User: The target is bacterial large ribosomal subunit protein uL22.

Target sequence: MQARAVARYVRTSPRKMRRVVDMVRGEPVQKALNILSFMSQTASIPVIKTIQSASANAINIAGPNLHIEDLYVKEAYVNQGPTLRRFRPRAMGRASRIRKRTSHLTIVVADRQA

Starting binder: GYEKKLKKAYKRLLKKAKKLAKKYGINPKYLVNLVKIAVELAQSVDVELEVEKLPPNKKGKKRYKMKFVAVRDGDPLQLETEAEN

The two are predicted to dock like this:
Amino acid sequence: MQARAVARYVRTSPRKMRRVVDMVRGEPVQKALNILSFMSQTASIPVIKTIQSASANAINIAGPNLHIEDLYVKEAYVNQGPTLRRFRPRAMGRASRIRKRTSHLTIVVADRQA
Amino acid sequence: GYEKKLKKAYKRLLKKAKKLAKKYGINPKYLVNLVKIAVELAQSVDVELEVEKLPPNKKGKKRYKMKFVAVRDGDPLQLETEAEN
């Protein structure tokens, strides 16, 4: 059994998100969520939510015989999304244009018997 | 006020989720949970929920693709999930 969740257009650069994702790839879901919960990086939040989404879907489909303790992060990867163009009208006598990188985050969770 | 507006929008979103869950035979608690996750990820209650019924798997079991789309200041965010038994 496995389940997949994809978060697209996440407002975090792919480089920042990959650092977070690399720390939890292959880990049991509960351990992954624990690791992420203690990270200071804001990029951990989208990863937490996407893992939670995939896990909820797996448990719902498999029924009462599958618990979150049975799941691990089978796949976790980041693709580059579009760069959003933002003009930040600040202020201190300079016009600046900021680029907001986005990411497409994919998480696959599975039980070990899959 | 602003707080009342957020509560009203969230309540409407949850009602839509329960209605769709009944329509497709999905556990309403599960779909409500996914809506909550999507709202937290988007940091917005302006979320559209779409449910797409996929062809049954090899065992004849139903499959669904659920898509949550939010737009904040013209920037999209999507959460998409699917599973098969």
């Amino acid at each position: 059994m496995q389940a997949r969740a994809v978060a697209r257009y996440v407002r975090t650069s792919p480089r920042k998100m990959r650092r977070v994702v690399d720390m939890v790839r292959g880990e049991p879901v509960q351990k992954a969520l624990n690791i992420l919960s203690f990270m200071s990086q804001t990029a951990s939040i989208p990863v937490i939510k996407t893992i939670q989404s995939a896990s909820a879907n797996a448990i719902n489909i498999a029924g009462p015989n599958l618990h979150i303790e049975d799941l691990y992060v089978k796949e976790a990867y980041v693709n580059q999304g579009p760069t959003l163009r933002r003009f930040r009208p600040r202020a201190m006598g300079r016009a600046s244009r900021i680029r907001k990188r986005t990411s497409h985050l994919t998480i696959v969770v599975a039980d070990r018997q899959a | 006020g602003y707080e009342k507006k957020l509560k009203k929008a969230y309540k409407r979103l949850l009602k839509k989720a329960k209605k769709l869950a009944k329509k497709y035979g999905i556990n309403p608690k599960y779909l409500v949970n996914l809506v909550k996750i999507a709202v937290e990820l988007a940091q917005s209650v302006d979320v559209e929920l779409e449910v797409e019924k996929l062809p049954p798997n090899k065992k004849g079991k139903k499959r669904y693709k659920m898509k949550f789309v939010a737009v904040r200041d013209g920037d999209p965010l999507q959460l998409e999930t699917e599973a098969e038994n």

All structures here are computer models, and every effect on binding is predicted from them rather than measured.

What do the binder replacements N33E and Q78E do?

Expert: Together they are predicted to be very helpful, and become the baseline. Helix residue 33, which only grazed target Ala56, now rests against it. Strand residue 78 keeps its backbone hydrogen bond to target Arg8 and its contact with Tyr9, adding a salt bridge to Arg8. Either change could account for the gain.

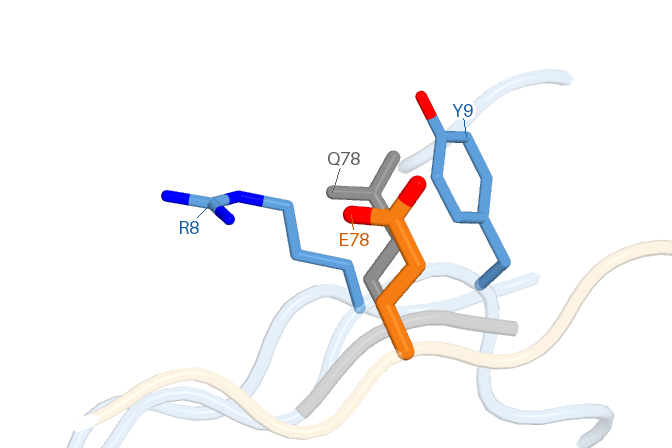
Q78E beside target Arg8 and Tyr9, with the old side chain gray, the new one orange and target residues blue. Here and below, any dashes link polar atoms that lie close in one sampled model; only those that persist from model to model count as bonds in the text.

User: What about E78A, L79Y and E80F?

Expert: This candidate is predicted to be very harmful, with no reliable binding position. It removes both glutamates that pair with target Arg8 and enlarges Leu79, which lies against target Ser53. Lost attraction and crowding are both plausible.

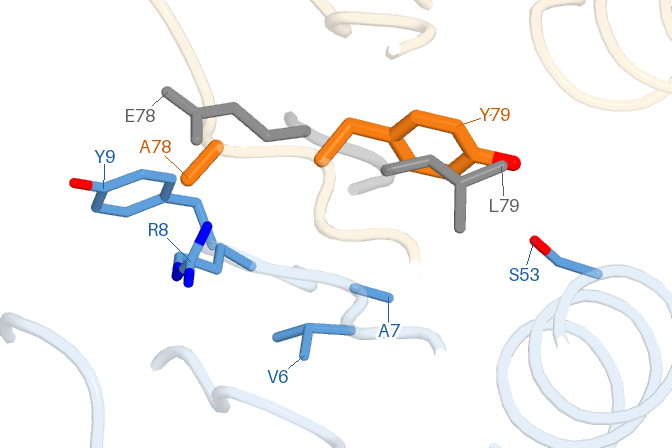
L79Y and E78A overlaid on the earlier pose, near target Val6, Arg8, Tyr9 and Ser53.

User: And E33Q, L79P and E82R?

Expert: These are predicted to be very harmful, leaving the binder's placement uncertain. In the baseline, Glu33 contacts target Ala56 and Glu82 brushes Asn57. Proline may disrupt the binder's strand between residues 78 and 80, whose backbones bond to target Arg8 and Val6.

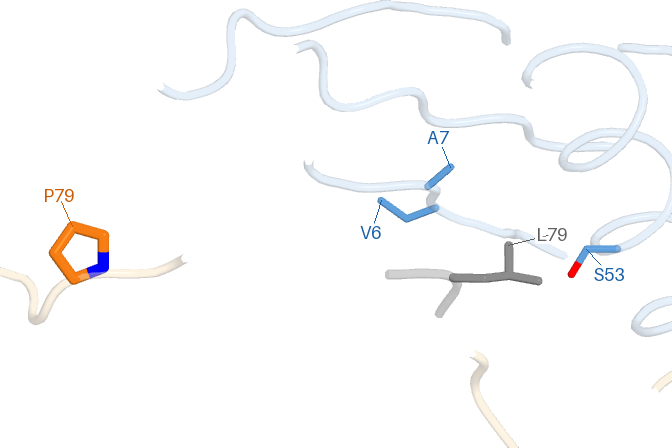
L79P overlaid on the earlier pose, near target Val6, Ala7 and Ser53.

User: How do Y30F, M66I and T81V fare?

Expert: They are predicted to be helpful, and all three enter the baseline. Phe30 covers target Ala56, Asn57 and Asn60 as tyrosine did, while residue 66 makes no lasting target contact. Val81 trades threonine's hydrogen bonds to target Arg4 and Asn57 for packing against Ala5 and Asn57, suggesting that a small nonpolar group suits this spot.

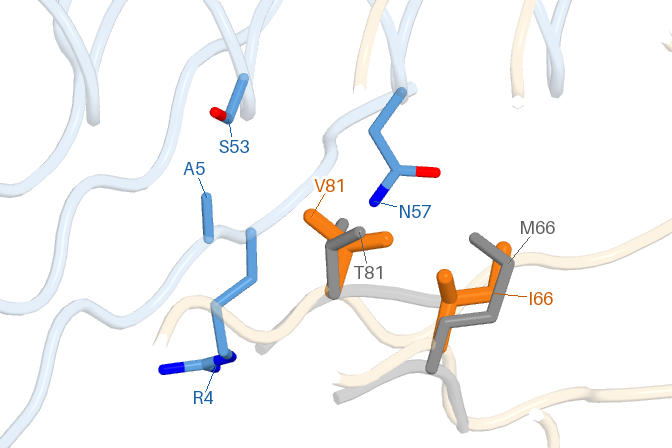
T81V and M66I, with target Arg4, Ala5, Ser53 and Asn57.

User: What happens with F30L and L77N?

Expert: The pair is predicted to be very harmful. Leu30 still reaches target Ala56 and Asn60 but loses Asn57. Asn77 gives up leucine's contact with target Val10 for hydrogen bonds to Arg11 and the Tyr9 backbone. These bonds may be poor compensation for the lost packing.

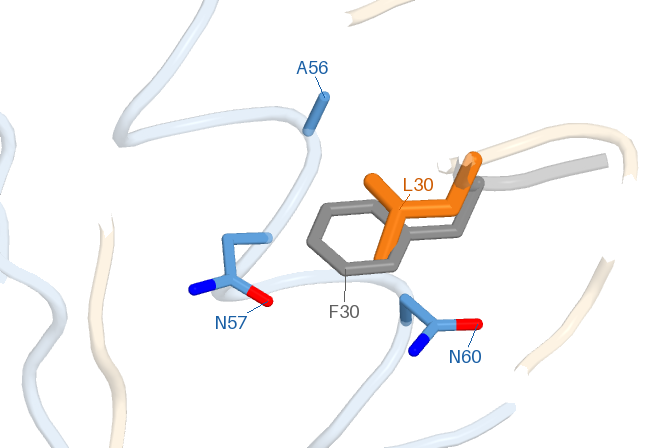
F30L beside target Ala56, Asn57 and Asn60.

User: What about L41E, L77V and E82N?

Expert: They are predicted to be very harmful, and no convincing complex emerges. Glu41 puts a charge where leucine lay against target Pro46 and Lys49, and Val77 shortens the side chain meeting Val10; either could weaken packing. Glu82 bonds to target Asn57 through its backbone, which asparagine could also do.

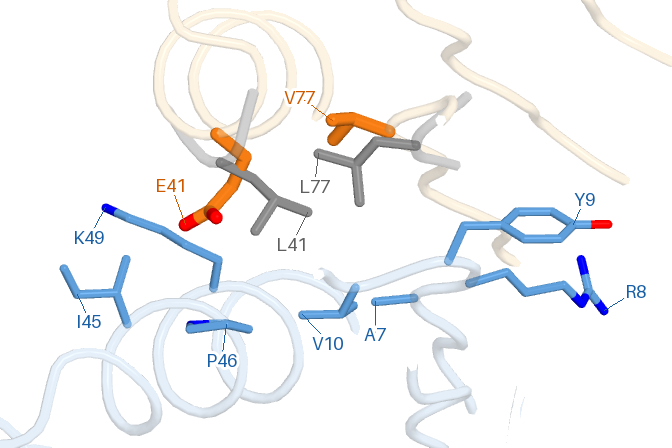
L41E and L77V overlaid on the earlier pose, near target Val10, Pro46 and Lys49.

User: And V47L with A83T?

Expert: This candidate is predicted to be helpful and becomes the baseline. Loop residue 47 has no stable target contact either way. Ala83 only skimmed target Asn57 and Asn60, whereas threonine hydrogen-bonds to both. A hydroxyl suits those amides and is the likelier contributor, though it is not tested alone.

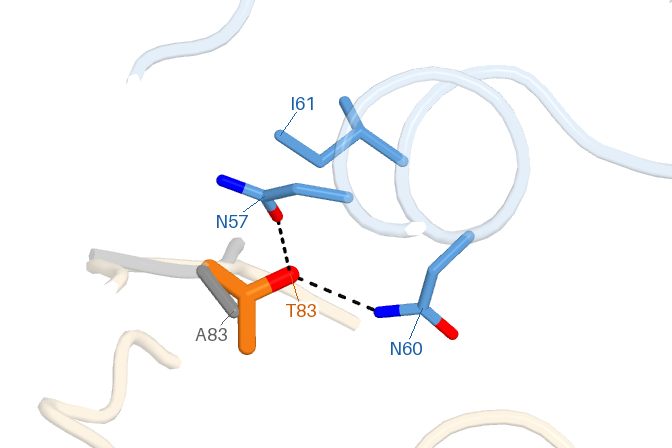
A83T beside target Asn57, Asn60 and Ile61.

User: What do E40R and D75W do?

Expert: They are predicted to be very harmful, and the binder shifts. Arg40 loses the glutamate's salt bridge to target Lys49 and makes no lasting contact. Trp75 still touches target Arg11, but lacks aspartate's salt bridges to Arg11 and Arg86 and its contact with Leu84. These basic patches appear to favor acidic partners.

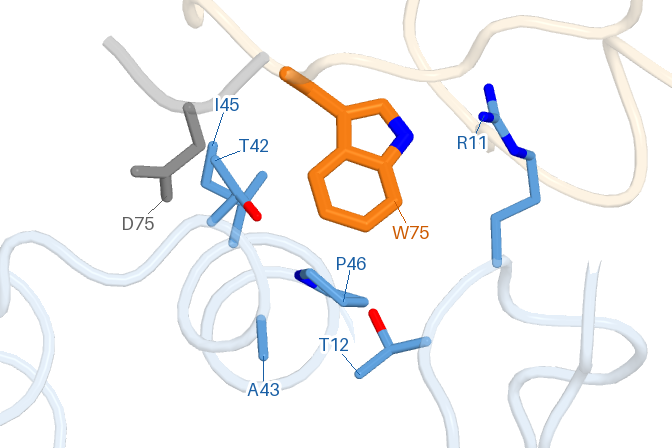
D75W near target Arg11, Thr12 and Pro46, with the old binder overlaid on the new pose.

User: How about N27S, P76L and L79T?

Expert: The combination is predicted to be very harmful, with no dependable placement. Loop residue Asn27 hardly reaches target Asn60, but Pro76 rests on target Tyr9 and Leu79 on Ala7. Disturbing those strand contacts seems the likelier problem.

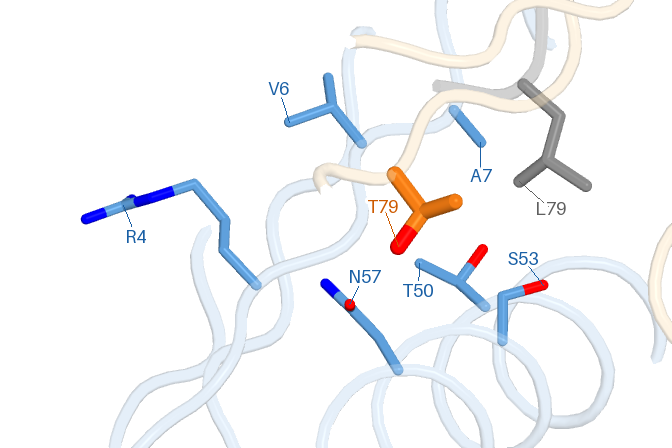
L79T overlaid on the earlier pose, near target Val6, Ala7 and Ser53.

User: And L79K with E80D?

Expert: Both together are predicted to be very harmful, leaving the complex unresolved. Lysine brings a charge to leucine's nonpolar contact with target Ala7. Aspartate keeps the negative charge but may be too short to meet target Arg8 as Glu80 does.

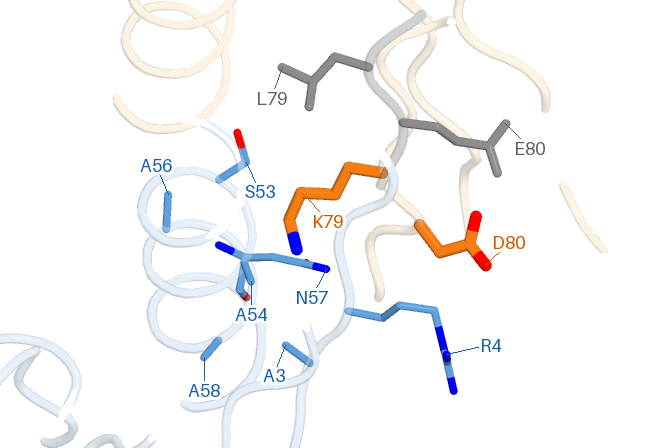
L79K and E80D overlaid on the earlier pose, near target Arg4, Ser53 and Asn57.

User: What about E40R paired with T83I?

Expert: This is predicted to be harmful. Arg40 stays against target Lys49, replacing a salt bridge with neighboring positive charges. Ile83 lacks a hydroxyl, so it loses the hydrogen bonds to target Asn57 and Asn60 and only brushes them. Both losses could matter.

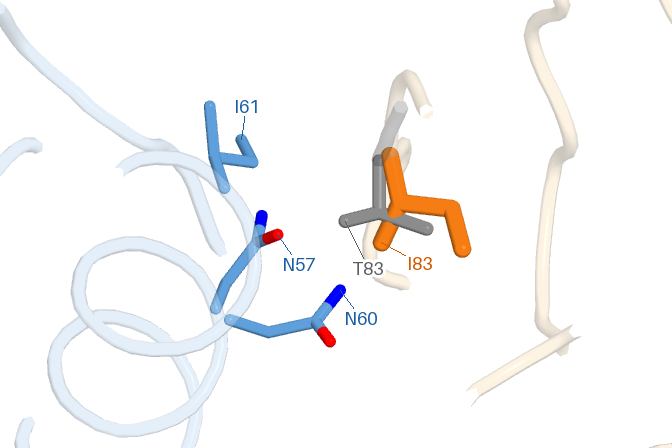
T83I beside target Asn57, Asn60 and Ile61.

User: How do L79F and E80R fare?

Expert: They are predicted to be very harmful. Phe79 extends leucine's contact with target Ala7 to Val6 and Ser53. Arg80 keeps the backbone bond to target Val6, but sets a positive charge beside Arg8 where there was a salt bridge. Repulsion may outweigh the extra packing, or the ring may fit poorly.

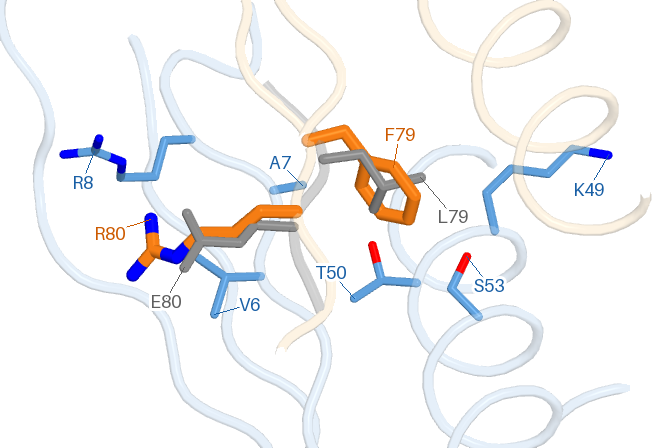
E80R and L79F beside target Val6, Ala7, Arg8 and Ser53.

User: What about I37V, L41M and V81Y?

Expert: These are predicted to be very harmful, yielding no trustworthy arrangement. In the baseline, Ile37 meets target Lys49 and Gln52, Leu41 meets Pro46 and Lys49, and Val81 meets Ala5 and Asn57. Shape may matter at these sites, with tyrosine the biggest change in size.

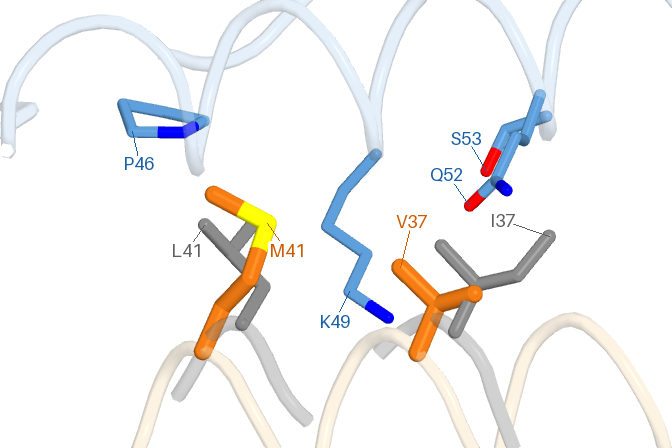
L41M and I37V, with target Pro46, Lys49, Gln52 and Ser53.

User: And E78Y with E80M?

Expert: The candidate is predicted to be harmful. The backbone bonds survive, Tyr78 retains the contact with target Tyr9, and Met80 lies against target Val6 and Arg8. Both salt bridges to Arg8 disappear, however, and packing apparently does not make up for them.

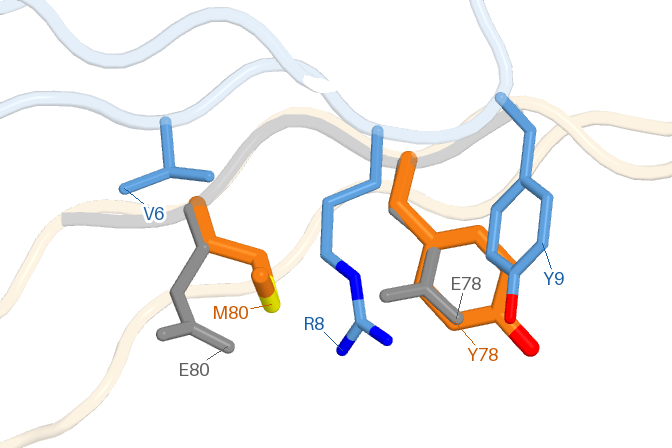
E78Y and E80M beside target Val6, Arg8 and Tyr9.

User: What do K4E and V32I do?

Expert: They are predicted to be harmless, with no real gain, so the baseline stands. Neither helix position contacts the target consistently before or after, which fits the neutral result.

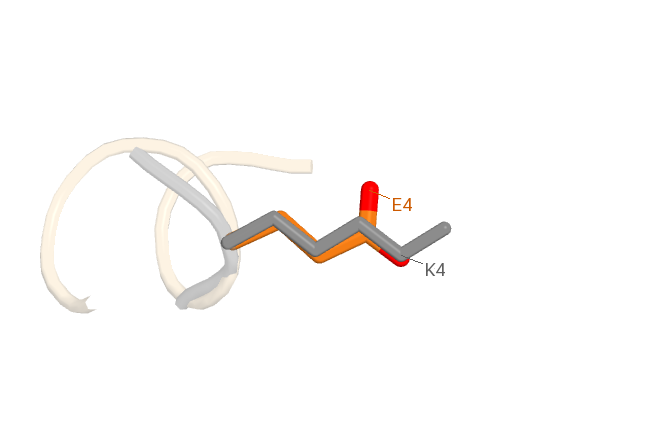
K4E, with no target residue close enough to draw.

User: How about E40D and E78Q?

Expert: This pair is predicted to be harmless too, and is not carried forward. Asp40 preserves the salt bridge to target Lys49. Gln78 loses its salt bridge to target Arg8 but keeps the backbone bond and the Tyr9 contact. With Glu80 present, the charge at 78 seems dispensable, so its role in the first candidate's gain is doubtful.

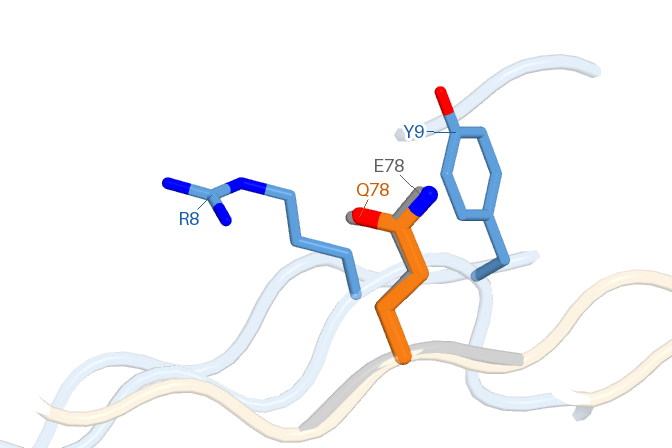
E78Q beside target Arg8 and Tyr9.

User: And P76K, E78K and E80K?

Expert: They are predicted to be very harmful, and the binder finds no credible position. Lysines replace the proline on target Tyr9 and both acidic partners of target Arg8, probably making this strand repel the arginine.

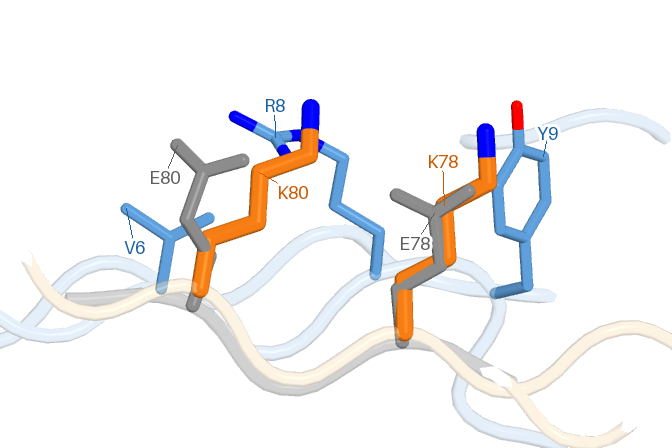
E78K and E80K overlaid on the earlier pose, near target Val6, Arg8 and Tyr9.

User: What about E78T, E82G and E84K?

Expert: These are predicted to be very harmful. Thr78 keeps its backbone bond but loses the salt bridge to target Arg8 and the contact with Tyr9. Gly82 still bonds to target Asn57, while Lys84 loses glutamate's contact with Ile61. Binder Thr83 also loses both hydrogen bonds, perhaps because glycine loosens the strand.

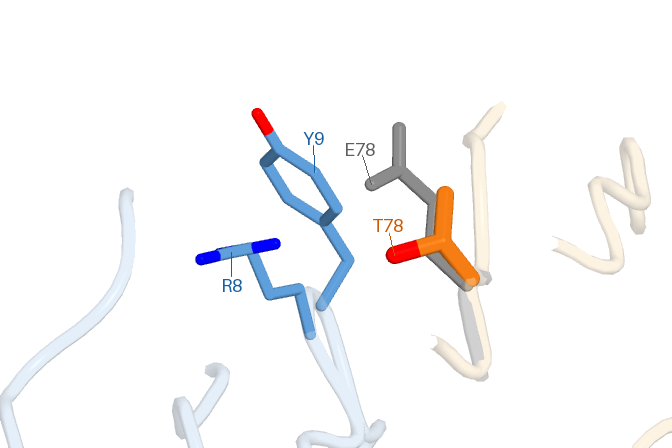
E78T beside target Arg8 and Tyr9.

User: Which design is best overall, and what does this target want?

Expert: The best carries Y30F, N33E, V47L, M66I, Q78E, T81V and A83T. It is predicted to bind far better than the start, with a confidently modelled interface.

Final binder: GYEKKLKKAYKRLLKKAKKLAKKYGINPKFLVELVKIAVELAQSVDLELEVEKLPPNKKGKKRYKIKFVAVRDGDPLELEVETEN

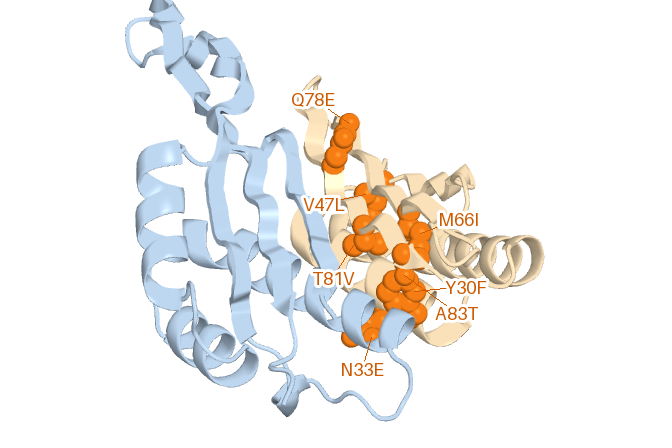
The final complex, with the target pale blue, the binder pale orange and side chains that differ from the start as orange spheres.

The predictions favor a binder strand whose backbone pairs with target Val6 and Arg8, alongside a helix lying against the target's helix. Since replacements come in groups, individual preferences are inferences.

Acidic residues suit the target's basic ones: glutamate or aspartate at binder position 40 for Lys49, Asp75 for Arg11 and Arg86, and Glu80 for Arg8. Position 78 accepts glutamate or glutamine against target Tyr9. Binder Phe30, Leu34, Ile37 and Leu41 supply nonpolar packing from the helix, as Pro76, Leu77, Leu79 and Val81 do from the strand. Thr83 offers a hydroxyl to target Asn57 and Asn60.

The predictions disfavor positive charges at binder positions 40 and 80, removing both acidic partners of target Arg8, and reshaping the nonpolar contacts, especially Leu79, whose every replacement appears in a very harmful candidate.